Client: A tyrosine on a helix lies at the heart of this site on a bacterial MerR family transcriptional regulator. How does the nanobody meet it?

The target is: MPYNNFSTEKEDQYAQEAKERWGNTEAYKQSQERYGKLTKAEKEEMKVDADIWMKHVASQMLHGATSAIMQELIAQHYNSLRAFYEPNLEMYRGLAEMYVADTRFKAYYEKYAVGLAQVMHDAMLHYVDTRTAKK

The starting nanobody is: QVQLQESGGGLVQPGGSLRLSCAASGSISGPYWVGWYRQAPGKQREPVAISDFYGVSVYAEPVKGRFTISRDNAQNKVYLQMNSLKPEDTAVYYCWLFDVITRRDSWGQGTQVTVSS

Consultant: That is target Tyr108, which hydrogen-bonds to binder Asp52 amid nonpolar binder side chains. Numbering runs sequentially along each chain, with no antibody scheme. Every structure and binding effect we discuss is computed, not measured. Each variant mutates the incumbent, the best nanobody so far, and is compared with it.

Client: What does Ile28Trp/Ile101Leu do?

Consultant: It ranks worse than the start. In CDR1, Ile28 has no steady partner, while CDR3's Ile101 rests on target Asn24, Ala27 and Tyr28. The variant cannot be placed reliably, so its contacts offer no explanation.

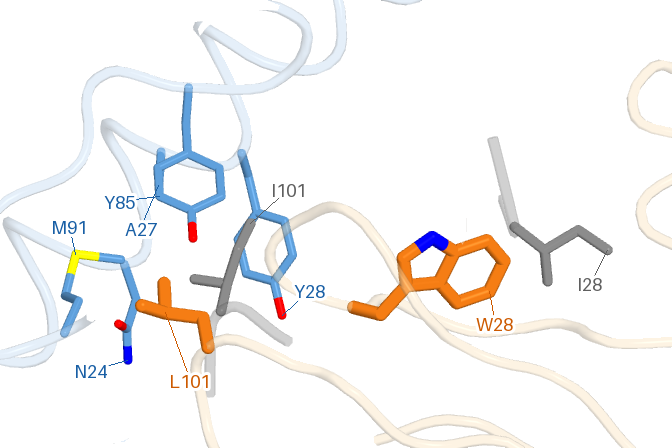
Ile101Leu and Ile28Trp are overlaid on the earlier pose near target Asn24, Ala27 and Tyr28, with old side chains gray, new ones orange and target residues blue. The close-ups each come from a single predicted structure, whose polar contacts are dashed; the discussion ignores those that don't recur across predictions.

Client: And Pro31Met/Val56Tyr?

Consultant: This pair is computed to be unfavorable. CDR1's Pro31 lies against target Phe84 and Tyr85, and CDR2's Val56 against target Lys47, Ala50 and Asp51. Tyrosine might crowd that helix, but no dependable pose shows it.

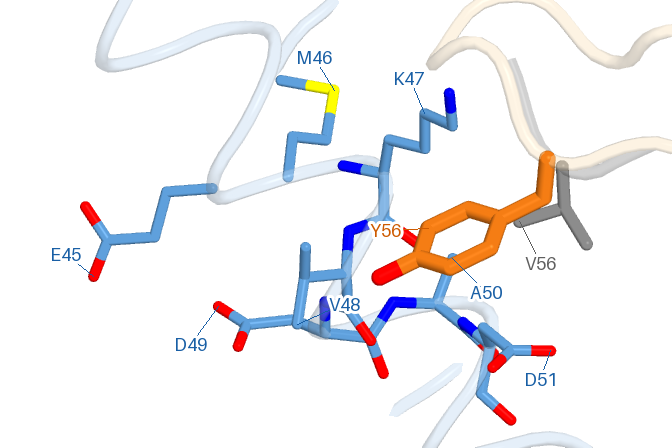
Val56Tyr is overlaid on the earlier pose beside target Lys47, Ala50 and Asp51.

Client: How about Pro31Leu/Tyr32Phe?

Consultant: It outperforms the start in silico and becomes the incumbent. Leu31 keeps proline's aromatic partners, while Phe32 gives up a faint touch on target Tyr28. The binder's backbone at 27 and 28 gains hydrogen bonds to target Tyr28 and Gln32, as binder Asp99 loses its hold on that tyrosine. Removing proline may let CDR1 resettle, though neither mutation is isolated.

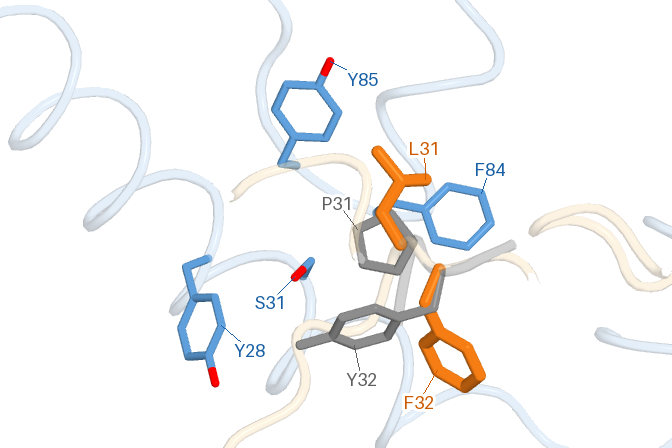
Pro31Leu and Tyr32Phe appear with target Tyr28, Phe84 and Tyr85.

Client: What comes of Leu31His/Asp52Asn/Tyr54Trp/Asp105Glu?

Consultant: It is expected to be a much weaker binder, and its placement is uncertain. In the incumbent, Asp52 and Tyr54 of CDR2 hydrogen-bond to target Tyr108 and Ser80 respectively, and CDR3's Asp105 forms a salt bridge with target Arg104. Even similar replacements could upset that geometry, and histidine adds polarity beside the target's aromatic rings.

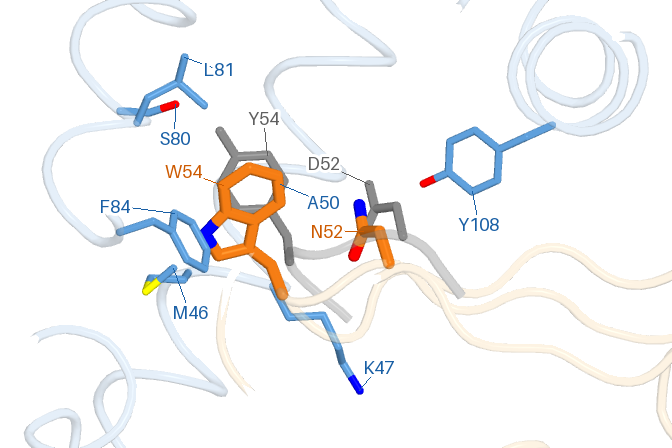
Tyr54Trp and Asp52Asn are overlaid on the earlier pose near target Ser80, Phe84 and Tyr108.

Client: And Tyr54Arg/Thr102Ser?

Consultant: That ranks far worse, without a credible pose. Binder Tyr54 nestles against target Met46, Ala50 and Phe84, a nonpolar setting that probably suits a charge poorly. Serine also removes a methyl where CDR3 meets target Tyr28.

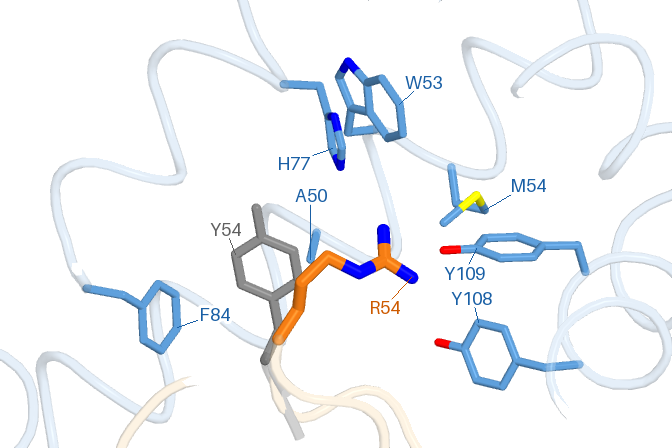
Tyr54Arg is overlaid on the earlier pose among target Ala50, His77 and Phe84.

Client: What about Ile28Trp/Gly30Ala, in CDR1?

Consultant: It is expected to enhance affinity, and both mutations carry forward. Ala30 retains glycine's backbone hydrogen bond to target Ser31 and adds packing on that serine and target Tyr35, which may help. Trp28 keeps the backbone bond to target Gln32, though CDR1's bonds to target Tyr28 drop away. Binder Arg103 gains a bond to the backbone of target Gly94.

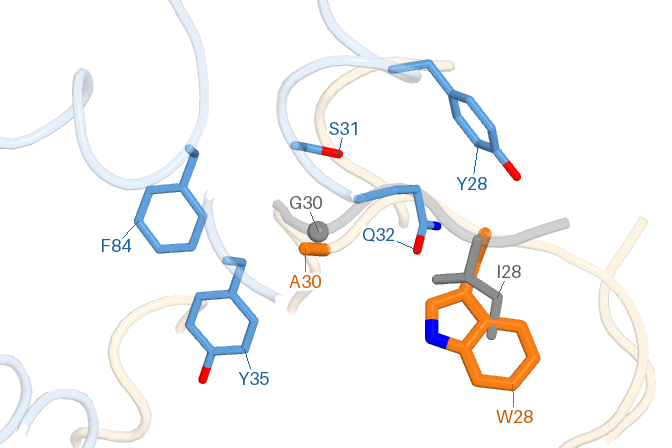
Gly30Ala and Ile28Trp appear with target Ser31, Gln32 and Tyr35.

Client: How does Val58Arg/Arg103Lys fare?

Consultant: It underperforms badly in silico. CDR2's Val58 leans on target Tyr108 and Lys111, so arginine could meet charge repulsion. In CDR3, lysine may not reproduce Arg103's bond to target Gly94. Both are inferences, since the variant has no reliable pose.

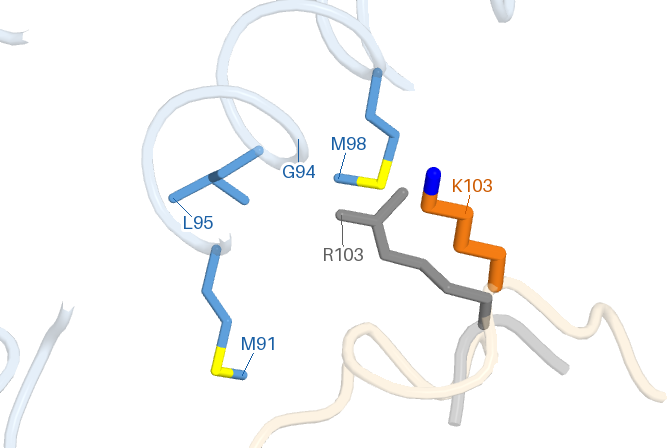
Arg103Lys is overlaid on the earlier pose near target Gly94 and Met98.

Client: And Leu31Val/Val56Leu/Ser57Pro/Asp99Gly?

Consultant: The set is computed to be highly unfavorable, with its contacts unresolved. Binder Ser57 and Asp99 only graze the target, but Val56 bonds through its backbone to target Tyr108. A neighboring proline could distort that stretch, while Val31 may fall short of target Phe84 and Tyr85.

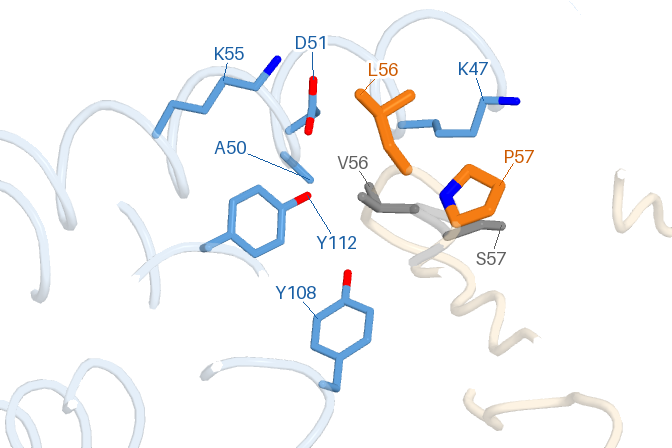
Val56Leu and Ser57Pro are overlaid on the earlier pose near target Lys47, Asp51 and Tyr108.

Client: What happens with Trp28Ser/Tyr54Leu/Trp96Gln/Asp105Phe?

Consultant: It is expected to reduce affinity sharply. Leu54 cannot supply the hydroxyl for target Ser80, and phenylalanine cannot form a salt bridge with target Arg104. CDR3 also loses the Trp96 ring that covers target Arg104 and Phe105. No trustworthy pose emerges, and any of these losses could matter.

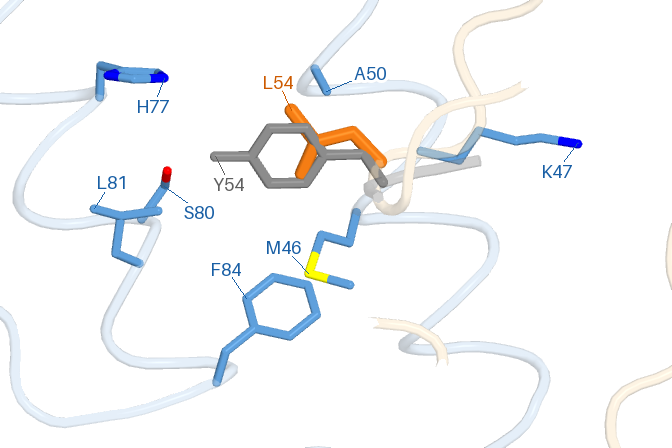
Tyr54Leu is overlaid on the earlier pose among target Met46, Ser80 and Phe84.

Client: What of Gly55Thr/Ser57Val, in CDR2?

Consultant: It ranks far worse and finds no convincing placement. The original residues merely brush target Lys47 and Tyr108, so lost contacts explain little. Perhaps the loop needs a backbone shape that branched side chains resist.

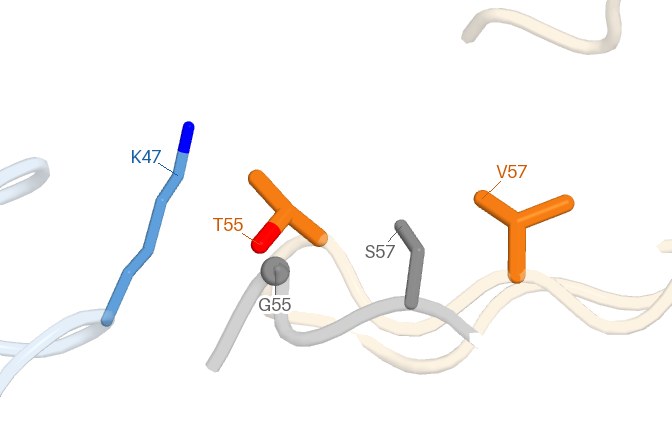
Gly55Thr and Ser57Val appear with target Lys47.

Client: And Trp28Ile/Leu31Pro/Tyr54Phe/Ile101Leu?

Consultant: A much weaker binder is expected, with no settled pose. Positions 28 and 31 revert to their starting residues, and Leu101 reshapes a contact with the helix bearing target Ala27. Phe54 keeps the ring but lacks the hydroxyl for target Ser80, a plausible cost that cannot be separated from the others.

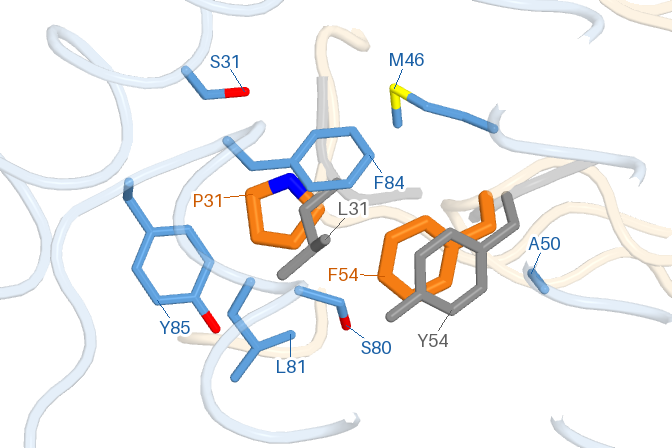
Tyr54Phe and Leu31Pro appear with target Ser80, Phe84 and Tyr85.

Client: How about Leu31Met/Tyr54Ala/Ser57Asn/Asp105Arg?

Consultant: In silico it underperforms by a wide margin. Alanine strips away the ring lying against target Met46, Ala50 and Phe84, and Arg105 puts a like charge opposite target Arg104. Both look costly, although the new contacts cannot be assigned.

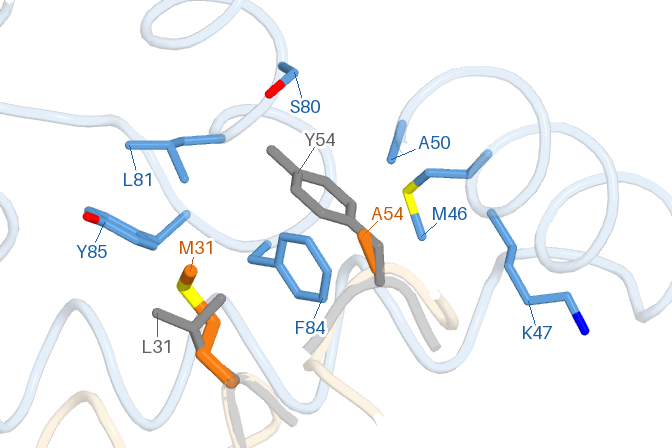
Leu31Met and Tyr54Ala are overlaid on the earlier pose near target Met46, Phe84 and Tyr85.

Client: And Val56Trp/Asp105Gln?

Consultant: This is computed to be strongly unfavorable, leaving the pose in doubt. Tryptophan may be too large for valine's place against target Lys47, Ala50 and Asp51, and neutral glutamine forfeits the charge pairing with target Arg104.

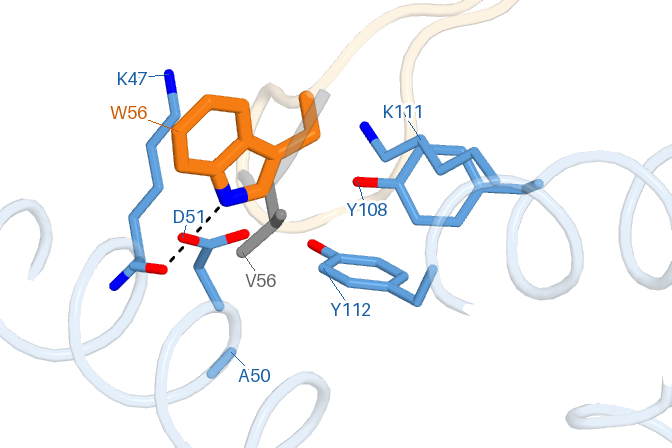
Val56Trp appears with target Lys47, Ala50, Asp51 and Tyr108.

Client: What does Ala30Gly/Leu31Met/Trp33Phe/Ile101Leu give?

Consultant: It is expected to be a stronger binder and takes over as incumbent. Met31 trades target Phe84 for Leu95 while keeping Tyr85. Leu101 stays on target Ala27 but moves from Asn24 and Tyr28 to that same Tyr85. CDR1's Phe33 retains tryptophan's partners, target Phe105, Tyr108 and Tyr109. Gly30 loses alanine's packing but keeps its backbone bond, and binder Ser27 gains hydrogen bonds to target Tyr28 and Gln32. Met31 and Leu101 each occur in earlier losing variants, so their value may depend on the accompanying residues.

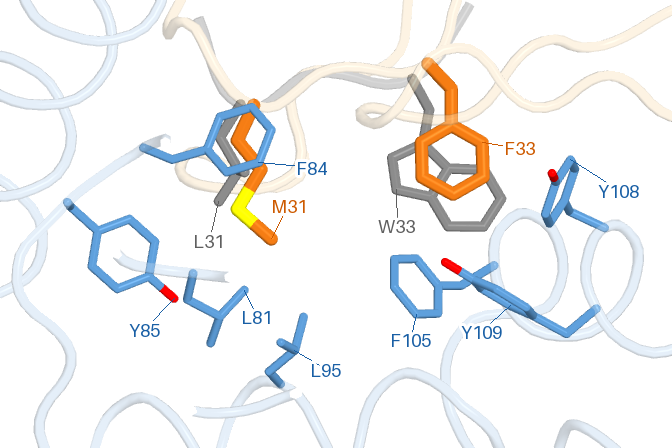
Leu31Met and Trp33Phe appear with target Tyr85, Leu95, Phe105 and Tyr108.

Client: And Ser27Tyr/Ser29Asn/Gly30Asn/Tyr59Ser?

Consultant: It ranks far worse. Tyr27 exchanges serine's hydrogen bonds for packing and a bond to the backbone of target Tyr28. Asn30 reaches target Tyr35 and Phe84 but loses the backbone bond to target Ser31, while binder positions 29 and 59 keep their partners. Binder Met31 also leaves target Leu95, suggesting that CDR1 is displaced.

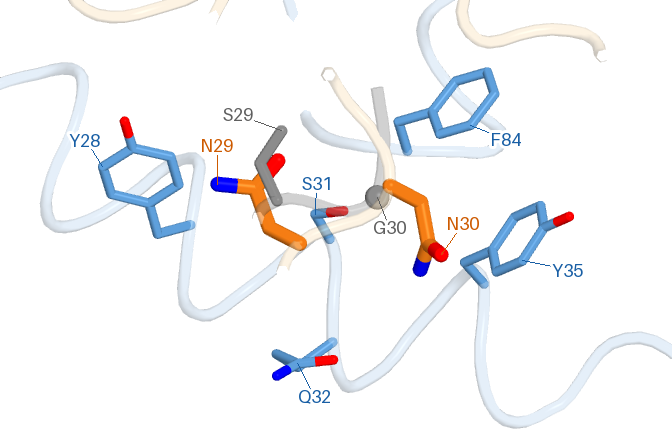
Gly30Asn and Ser29Asn appear with target Tyr28, Ser31, Tyr35 and Phe84.

Client: What about Phe33Glu/Ile50Leu?

Consultant: The pair is expected to reduce affinity greatly, and no clear pose results. Binder Phe33 and CDR2's Ile50 both touch target Tyr108. Burying glutamate among target Phe105, Tyr108 and Tyr109 is probably expensive, though leucine's different branching may contribute.

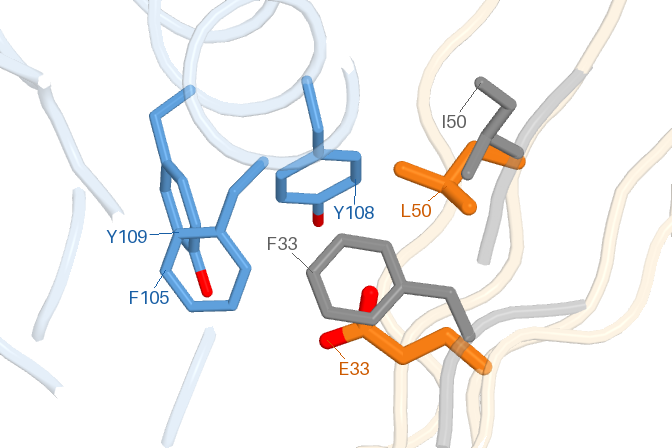
Phe33Glu and Ile50Leu are overlaid on the earlier pose beside target Phe105, Tyr108 and Tyr109.

Client: And Tyr54His/Gly55Val?

Consultant: It underperforms heavily in silico, with no secure placement. Histidine is probably too short to copy tyrosine's bond to target Ser80, and valine may strain the loop where glycine skims target Lys47.

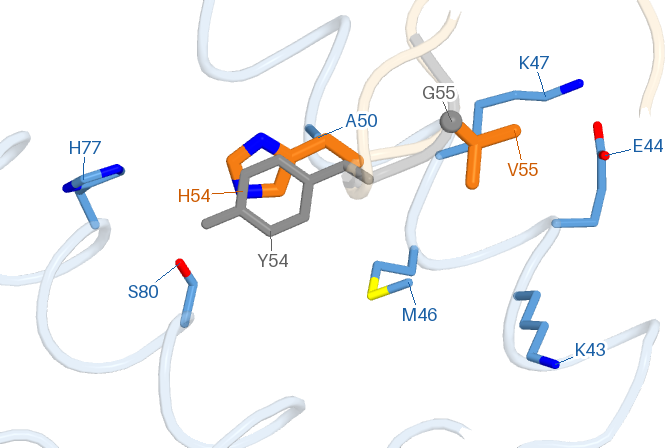
Tyr54His and Gly55Val are overlaid on the earlier pose near target Met46, Lys47 and Ser80.

Client: How does Gly30Leu/Phe98Leu do?

Consultant: It is computed to be very unfavorable. Leu30 lies against target Ser31 and Tyr35, as alanine does, but loses the backbone bond, and binder Ser27 loses its hydrogen bonds too. In CDR3, Leu98 keeps target Met98 and swaps target Arg104 for Phe105. Bulk at 30 may dislodge CDR1, though the missing ring at 98 could also count.

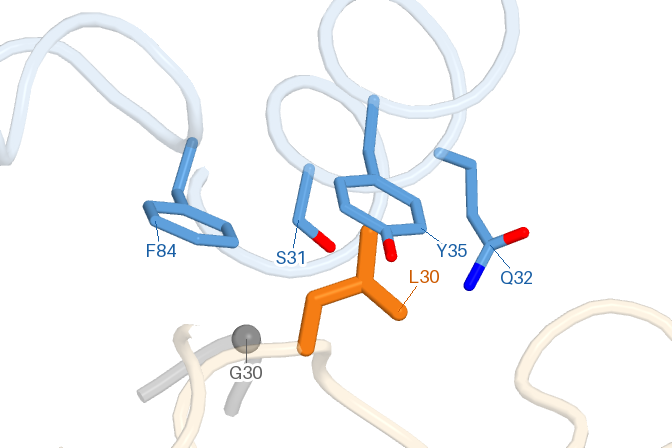
Gly30Leu appears near target Ser31 and Tyr35, with the old binder overlaid on the new pose.

Client: Which design comes out best overall?

Consultant: The one carrying Ile28Trp/Pro31Met/Tyr32Phe/Trp33Phe/Ile101Leu. It ranks far better than the start, and its interface is predicted with confidence.

Its sequence is: QVQLQESGGGLVQPGGSLRLSCAASGSWSGMFFVGWYRQAPGKQREPVAISDFYGVSVYAEPVKGRFTISRDNAQNKVYLQMNSLKPEDTAVYYCWLFDVLTRRDSWGQGTQVTVSS

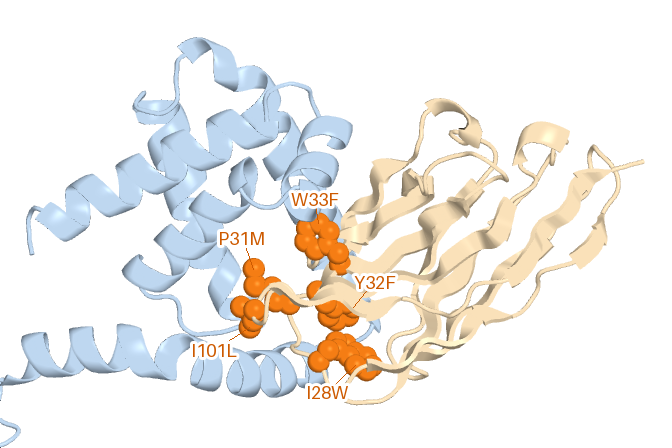
The final complex shows the target in pale blue and the binder in pale orange, with side chains that differ from the start as orange spheres.

Client: So what does this target want from a binder?

Consultant: Since the mutations come in groups, single-position preferences are inferences. The predictions favor nonpolar side chains at binder 31 and 101 around target Tyr85, and an aromatic at 33 against target Phe105, Tyr108 and Tyr109. They favor Ser27 bonding to target Tyr28 and Gln32, and glycine or alanine at 30, preserving the backbone bond to target Ser31. In CDR2 they favor keeping Asp52 for target Tyr108, Tyr54 for target Ser80 and its nonpolar surroundings, flexible Gly55, and compact valines at 56 and 58. In CDR3 they favor Asp105 opposite target Arg104. They argue against bulk at binder 30, 55 or 56, charge at 33, 54 or 58, and giving up that salt bridge.